The target is a LytTr DNA-binding domain-containing protein from Sphingobacteriaceae.

Target sequence: MKIRKDMNALIIAQEISESRNQETMRGTENHIFIRDTNVIRRLKLDDILFAEAMGDYVKLHTQEKLYAIHTKLKTVEERLPSCSFLRIHRSYIVALNKIDTFQGGSLQIGSRFLPVSDTYKKILNVRMNIL

Starting nanobody, numbered sequentially rather than by an antibody scheme: QVKLEESGGGLVQAGGSLRLSCAASGSISSFNTVGWFRQAPGKEREFVADIKIRSGRAYYADSVKGRFTIYRDNYKNTVYLQMNSLKPEDTAVYYCNARDTDLDAAYWGQGTQVTVSS

Structure prediction before any mutation:
Amino acid sequence: MKIRKDMNALIIAQEISESRNQETMRGTENHIFIRDTNVIRRLKLDDILFAEAMGDYVKLHTQEKLYAIHTKLKTVEERLPSCSFLRIHRSYIVALNKIDTFQGGSLQIGSRFLPVSDTYKKILNVRMNIL
Amino acid sequence: QVKLEESGGGLVQAGGSLRLSCAASGSISSFNTVGWFRQAPGKEREFVADIKIRSGRAYYADSVKGRFTIYRDNYKNTVYLQMNSLKPEDTAVYYCNARDTDLDAAYWGQGTQVTVSS
């Protein structure tokens, strides 16, 4: 009885480990591809500062330039890794390691100040690793 | 009203395994992200793992990579956290969190205790 339960747990763990490896590799990529007008362009995830919803477009703010892509912020959120990015507002996703300051419900990345909605404040505080 | 119900916690010896479940009262497909956080006594709540519901992509805190696996079961409307090679440091209350981007909403469960003894 207990031996059979242990065997079943082992089989389940092996199946989960295999699935985890595939999903982990997908979630740890260093880049994404975007459709920039007529060009498919590679973007390094580390170059992305924040994403901003604007109508039918999402503006990806990077170190070098701004890219406007025809998609929804929800789709961008699904493609960006949770280890590095967090949605903080209906209109904004930020790179956690690019936040310069956070005060009074607003965070700063470079010269931009972005609102943090009440929905995301608790999660943001957990993810910022504040001393 | 969306309700999240965690289960599967308990007492286990170091090196053992547990599987946590997070069941949603509504369709789990309505969320964009479901995941797990934990809080040990006297410590702040910390991120453990989450999964993007549409793509199935999973992300982990460094402290649990290689030991924990998050996955979903669309049939059972549930997200699981398989915890292997458990350490005393994994002792905490584990909370499910689900986010619905369309409603700009986030939901937390009540928590399930995991205790790992030496």

All structures here, and all verdicts on whether a change strengthens, weakens or preserves binding, are computed rather than measured.

Problem: Arg99, in the binder's CDR3 loop, rests against target Ile123. Is p.Arg99Ala a predicted improvement over the starting design?

Solution: No, it is predicted to be a large step backward, and the starting design remains the incumbent. The variant has no reliably modelled pose. Alanine is probably too short to replace the packing that arginine's long hydrocarbon stem provides.

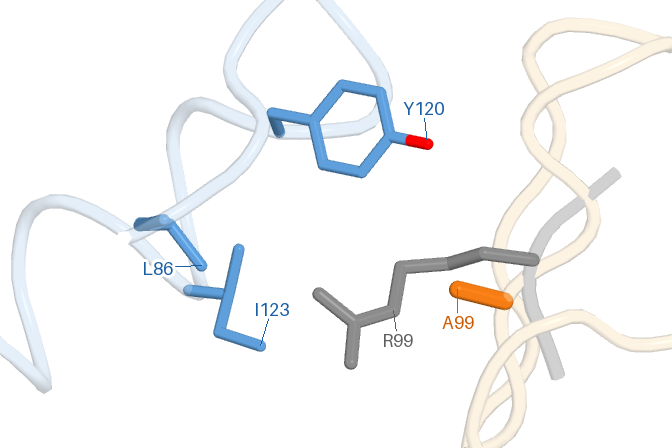
The p.Arg99Ala site, with the old side chain in gray, the new one in orange, and target Leu86, Tyr120 and Ile123 in blue. Only one of the repeated predictions is pictured each time, with dashes for its possible hydrogen bonds; the text follows the consensus of the predictions, so the two can differ.

Problem: Binder Ser55, in CDR2, only grazes target Glu78. Is p.Ser55Asp expected to bind less well than the incumbent?

Solution: Yes, it is predicted to bind far less well, so serine stays. No convincing complex emerges, plausibly because aspartate brings a negative charge up to a negatively charged glutamate.

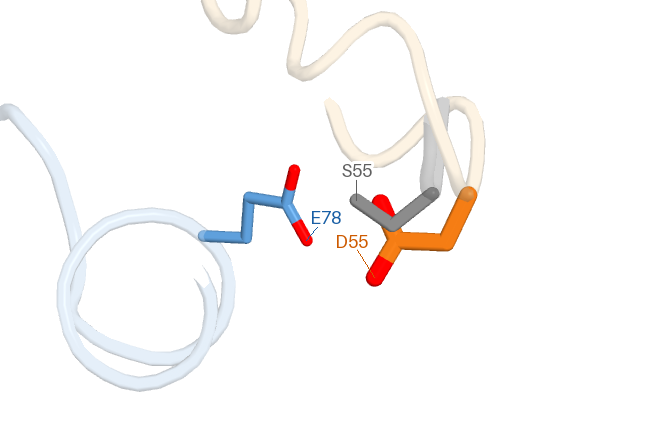
The p.Ser55Asp change beside target Glu78.

Problem: Binder Thr33, in CDR1, brushes target Glu77. Can I order p.Thr33Ile without expecting to lose binding?

Solution: Yes, binding is predicted to improve, and this variant becomes the incumbent. Ile33 settles against target Glu77, probably because its larger, greasier side chain better reaches the glutamate's carbon stem. Elsewhere, binder Lys52 gains a hydrogen bond to the backbone of target Leu80, while binder Tyr59 leaves target Gly27.

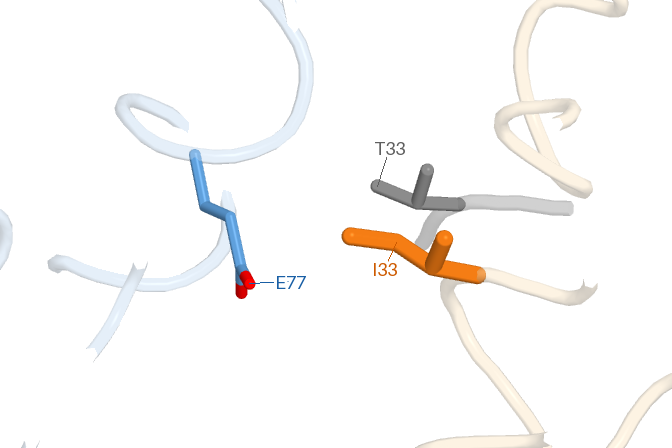
The p.Thr33Ile change beside target Glu77.

Problem: Binder Thr101, in CDR3, hydrogen-bonds to target Glu77 and Arg87 and lies against both, as well as target Tyr120. Does p.Thr101Arg gain or lose predicted affinity?

Solution: It loses a great deal of predicted affinity and is dropped. There is no trustworthy pose to inspect, but a long, positive side chain may be hard to accommodate next to target Arg87.

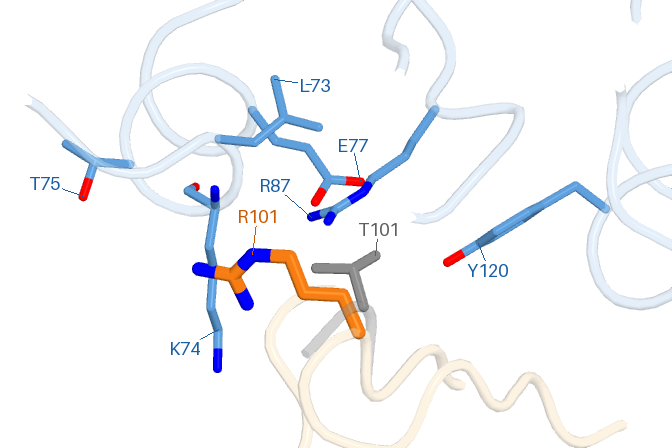
The p.Thr101Arg variant laid onto the incumbent's pose, with target Leu73, Lys74, Thr75, Glu77, Arg87 and Tyr120.

Problem: In the incumbent, binder Ser55 now touches and hydrogen-bonds to target Glu78. Does p.Ser55Asn make the modelled binder stickier?

Solution: No, it is predicted to be about equally sticky, and the incumbent stays. Asn55 hydrogen-bonds to the backbone of target Glu78, which also gains a salt bridge with binder Arg54. Asparagine is about the size of aspartate, so charge looks like the reason aspartate fares badly here.

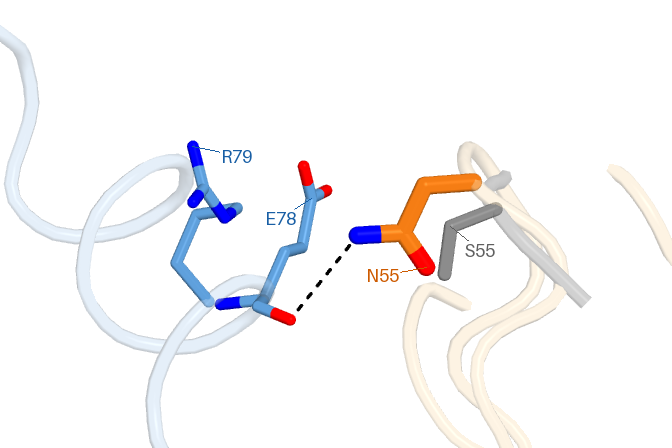
The p.Ser55Asn change with target Glu78 and Arg79.

Problem: Binder Asn97, at the start of CDR3, makes only glancing contact with target Ile123. Is p.Asn97Leu expected to improve on the incumbent?

Solution: No, predicted binding takes a step backward. Leu97 does pack against target Ile123, but the binder's framework Arg45 loses its contact with target Val126. The new hydrophobic contact may come at the expense of the surrounding fit.

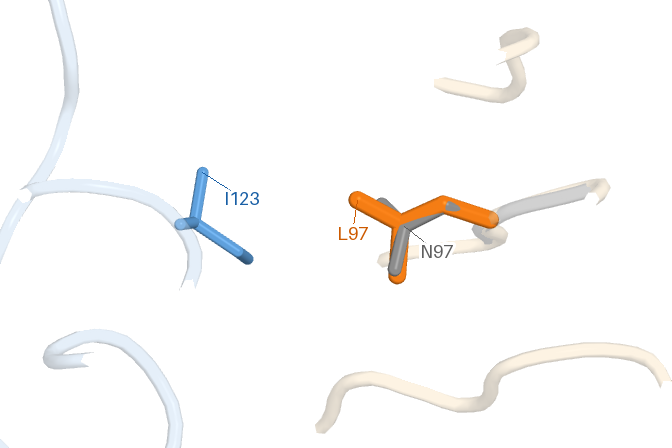
The p.Asn97Leu change near target Ile123, with the old binder laid onto the new pose.

Problem: Binder Asp104, in CDR3, uses its backbone to hydrogen-bond to target Thr119. Would p.Asp104Thr be expected to bind less well than the incumbent?

Solution: Yes, predicted binding is weaker, so aspartate stays. Thr104 keeps the backbone bond and adds packing against target Tyr120, while the pose shifts. These contacts do not explain the loss.

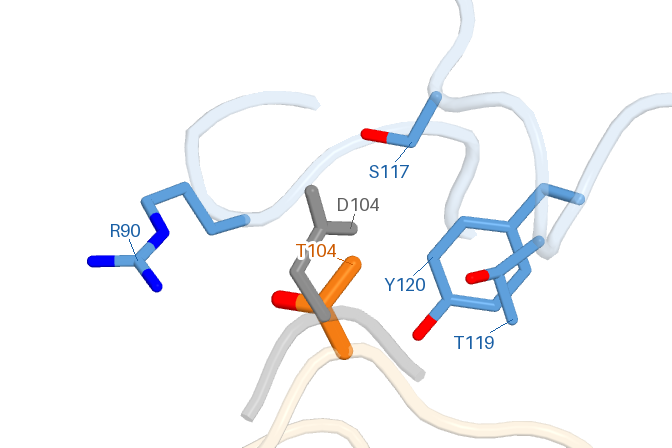
The p.Asp104Thr change with target Arg90, Ser117, Thr119 and Tyr120.

Problem: Binder Asn97 still sits just within reach of target Ile123. Can I order p.Asn97Tyr without worrying about predicted binding?

Solution: No, binding is expected to drop sharply. Tyr97 leans on target Ile123, while binder Arg99 leaves that residue for target Glu77 and Tyr120, and binder Asp104 gains a hydrogen bond to the same tyrosine. Binder Asn32 loses its bond to target Glu77, and binder Phe47 parts from target Arg127. As with leucine, extra nonpolar bulk at position 97 seems to disturb the wider interface, so asparagine stays.

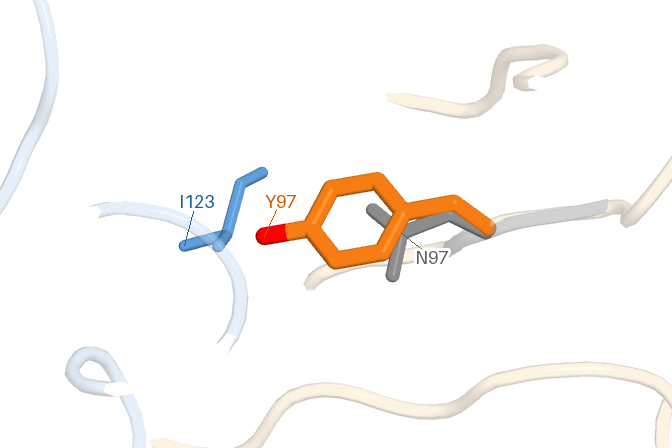
The p.Asn97Tyr change near target Ile123, with the old binder laid onto the new pose.

Problem: Binder Asp102, in CDR3, lies against target Lys74 and forms a salt bridge with it. Does p.Asp102Thr gain or lose computed affinity?

Solution: Neither; computed affinity is about unchanged, and the incumbent stays. In a shifted pose, Thr102 hydrogen-bonds to target Lys74, and binder Asp104 to target Tyr120. These bonds may make up for the missing salt bridge.

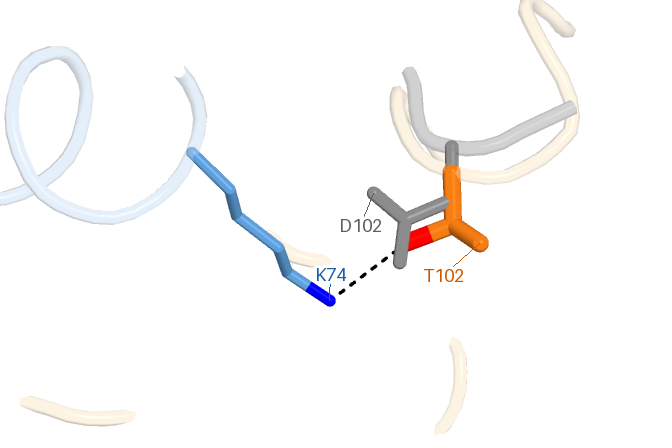
The p.Asp102Thr change beside target Lys74.

Problem: Binder Thr101 sits among target Glu77, Arg87 and Tyr120, hydrogen-bonding to the first two. Is p.Thr101Leu predicted to make the binder stickier?

Solution: No, the prediction is about equally sticky, so the change is not kept. Leu101 touches all three residues but forms neither bond. Binder Asp104 gains packing and a hydrogen bond with target Tyr120, while binder Asn32 loses its bond to target Glu77. The gains may offset the losses, and a moderately larger, neutral side chain apparently fits.

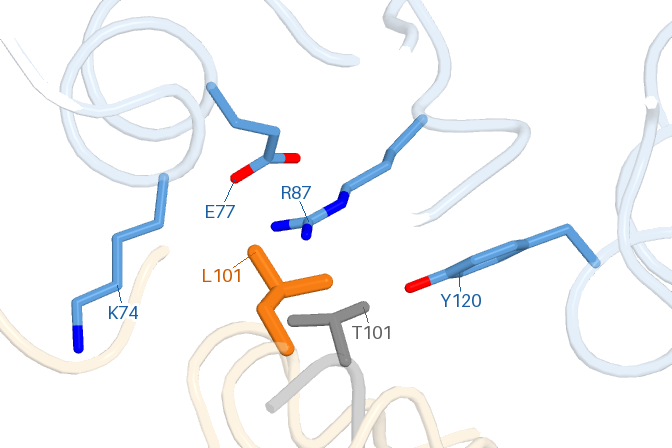
The p.Thr101Leu change with target Lys74, Glu77, Arg87 and Tyr120.

Problem: The change p.Thr101Ser removes a methyl group from the same binder threonine, which bonds to target Glu77 and Arg87. Is it a predicted improvement over the incumbent?

Solution: Yes, a predicted improvement, and the new incumbent. Ser101 keeps both hydrogen bonds but packs only against target Arg87, and binder Asp104 gains a hydrogen bond to target Tyr120. The smaller side chain may let the loop settle more comfortably while preserving its polar contacts.

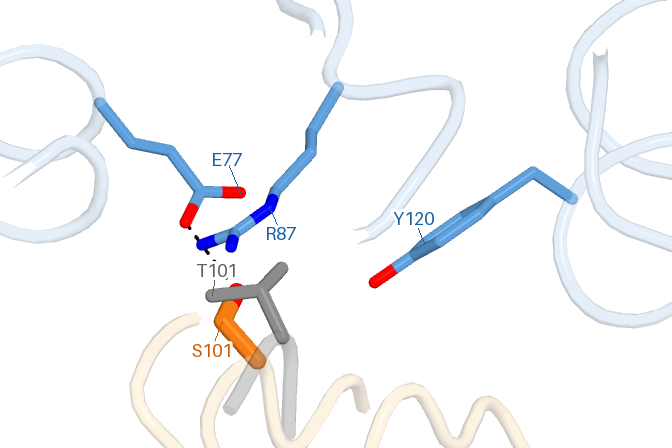
The p.Thr101Ser change with target Glu77, Arg87 and Tyr120, the old binder laid onto the new pose.

Problem: Binder Ser101 now links target Glu77 and Arg87 through hydrogen bonds. Is p.Ser101Asp expected to bind less well than the incumbent?

Solution: Yes, it is predicted to bind more weakly, and serine stays. Asp101 forms a salt bridge with target Arg87 and a hydrogen bond to target Tyr120, but sits close to the negative target Glu77. The pose shifts, and binder Asn32 and Ser55 lose contacts along that target helix. With both charges nearby, either sign at position 101 probably meets repulsion, which also fits the arginine result.

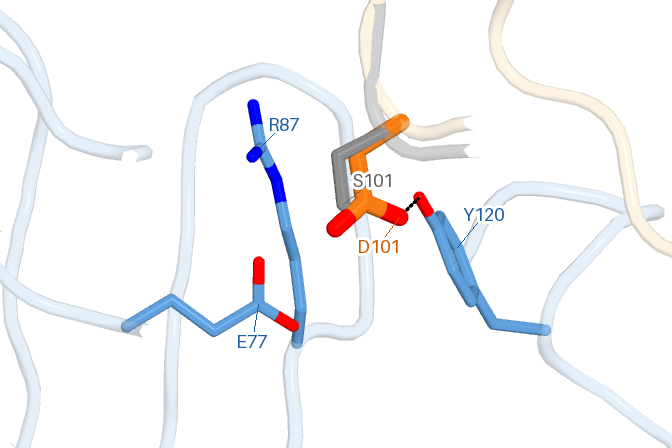
The p.Ser101Asp change with target Glu77, Arg87 and Tyr120.

Problem: Binder Ala106, in CDR3, scarcely reaches target Thr119. Can I order p.Ala106Val without expecting a loss of binding?

Solution: Yes, binding is expected to improve, and the change is carried forward. The pose adjusts, with Val106 against target Tyr120 and its backbone hydrogen-bonded to target Thr119. Binder Asp104 also gains packing with target Arg90 and Tyr120. Valine's extra methyl groups likely fill space beside the aromatic ring.

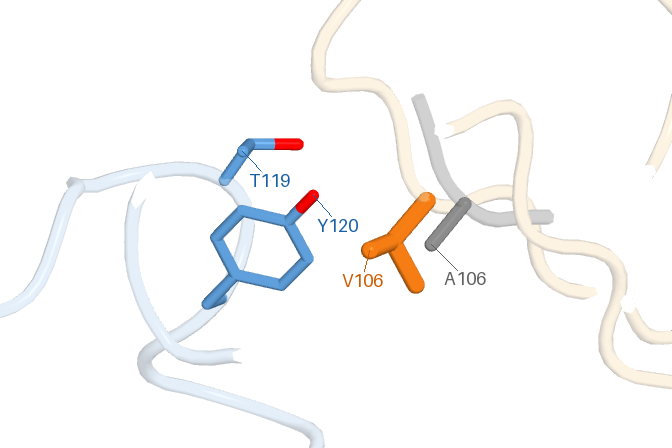
The p.Ala106Val change with target Thr119 and Tyr120.

Problem: Binder Asp104 now touches target Arg90 and Tyr120, hydrogen-bonding to the tyrosine. Does p.Asp104Val gain or lose predicted affinity?

Solution: Neither; predicted affinity holds about level, and the incumbent stays. In a shifted pose, Val104 keeps both packing contacts without the hydrogen bond. Charge seems dispensable here in this incumbent. The earlier loss with similarly shaped threonine comes from a different background, so the two are not directly comparable.

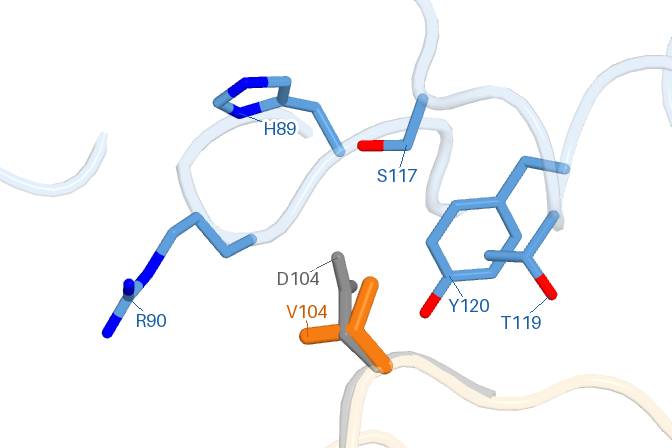
The p.Asp104Val change with target His89, Arg90, Ser117, Thr119 and Tyr120.

Problem: Binder Leu103, in CDR3, has no consistent contact with the target. Does p.Leu103Gly make the modelled binder stickier?

Solution: Yes, it is predicted to be stickier and takes over as incumbent. Gly103 only skims target Arg87, His89, Arg90 and Tyr120, but the pose moves. Binder Asn32 trades packing against target Lys74 for a bond to its backbone and packs against target Glu77, and binder Tyr59 regains target Gly27. Binder Ser101 loses its bond to target Glu77 and its packing against target Arg87. Glycine's flexibility may help indirectly, by letting the loop reseat.

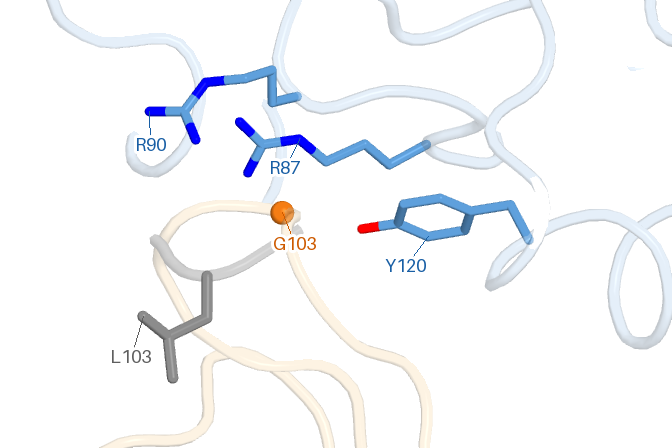
The p.Leu103Gly change with target Arg87, Arg90 and Tyr120, the old binder laid onto the new pose.

Problem: Binder Asn32, in CDR1, hydrogen-bonds to the backbone of target Lys74 and both touches and bonds to target Glu77. Is p.Asn32Phe expected to improve on the incumbent?

Solution: No, it is a large predicted step backward. Phe32 lies across target Lys74, Glu77 and Glu78, but its ring cannot replace those hydrogen bonds, which is the likely cost. The pose shifts, and although new polar contacts form elsewhere, binder Ile33, Lys52 and Tyr59 lose their contacts with target Glu77, Ser82 and Gly27, respectively.

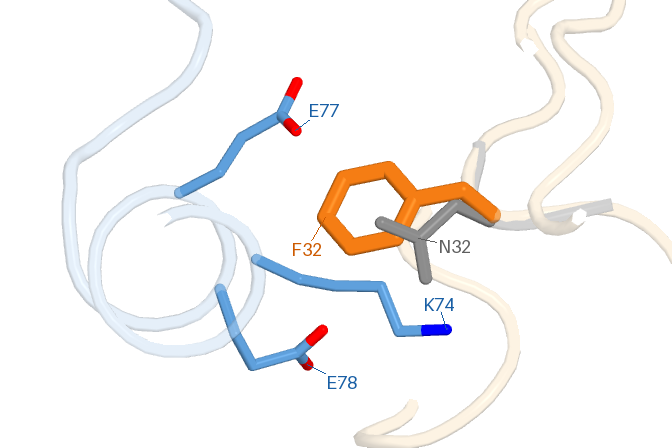
The p.Asn32Phe change with target Lys74, Glu77 and Glu78, the old binder laid onto the new pose.

The best design combines p.Thr33Ile, p.Thr101Ser, p.Leu103Gly and p.Ala106Val. It has a confidently modelled interface and is predicted to bind far better than the starting nanobody.

Final sequence: QVKLEESGGGLVQAGGSLRLSCAASGSISSFNIVGWFRQAPGKEREFVADIKIRSGRAYYADSVKGRFTIYRDNYKNTVYLQMNSLKPEDTAVYYCNARDSDGDAVYWGQGTQVTVSS

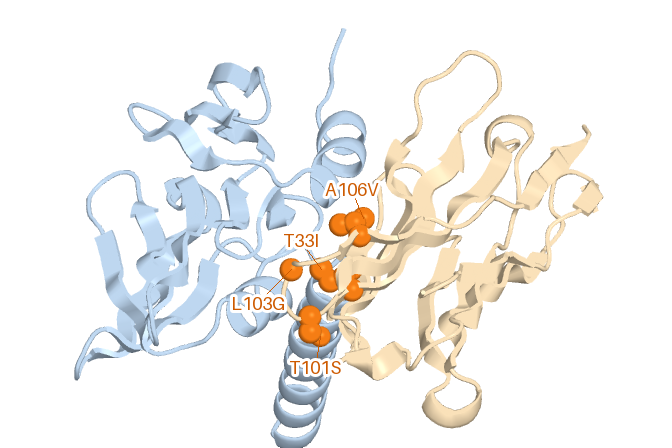
The final complex, with the target in pale blue, the binder in pale orange and the side chains that differ from the start as orange spheres.

The predictions favor a binder that covers two kinds of surface. Along target Lys74 to Ser82, they favor hydrogen bonding, supplied by binder Asn32, Asp50, Lys52 and a neutral, polar residue at 55, with isoleucine at 33 for packing. Along target Thr119 to Arg127, they favor hydrophobic contact from binder Val106 and the long side chain of Arg99, alongside the binder's framework Phe37, Phe47 and Trp108, which no variant tests.

Near target Arg87 and Arg90, the predictions favor small residues in CDR3, with serine at 101 and glycine at 103. In the final model, the backbones of binder Ser101 and Asp102 bond to target Arg87, and binder Asp104 forms a salt bridge with target Arg90, though each aspartate has a tolerated neutral replacement in an earlier incumbent. The predictions argue against cutting binder position 99 down to alanine, placing a negative charge at 55 or either charge at 101, adding bulk at 97, using threonine at 104, or trading the hydrogen bonds at 32 for an aromatic ring.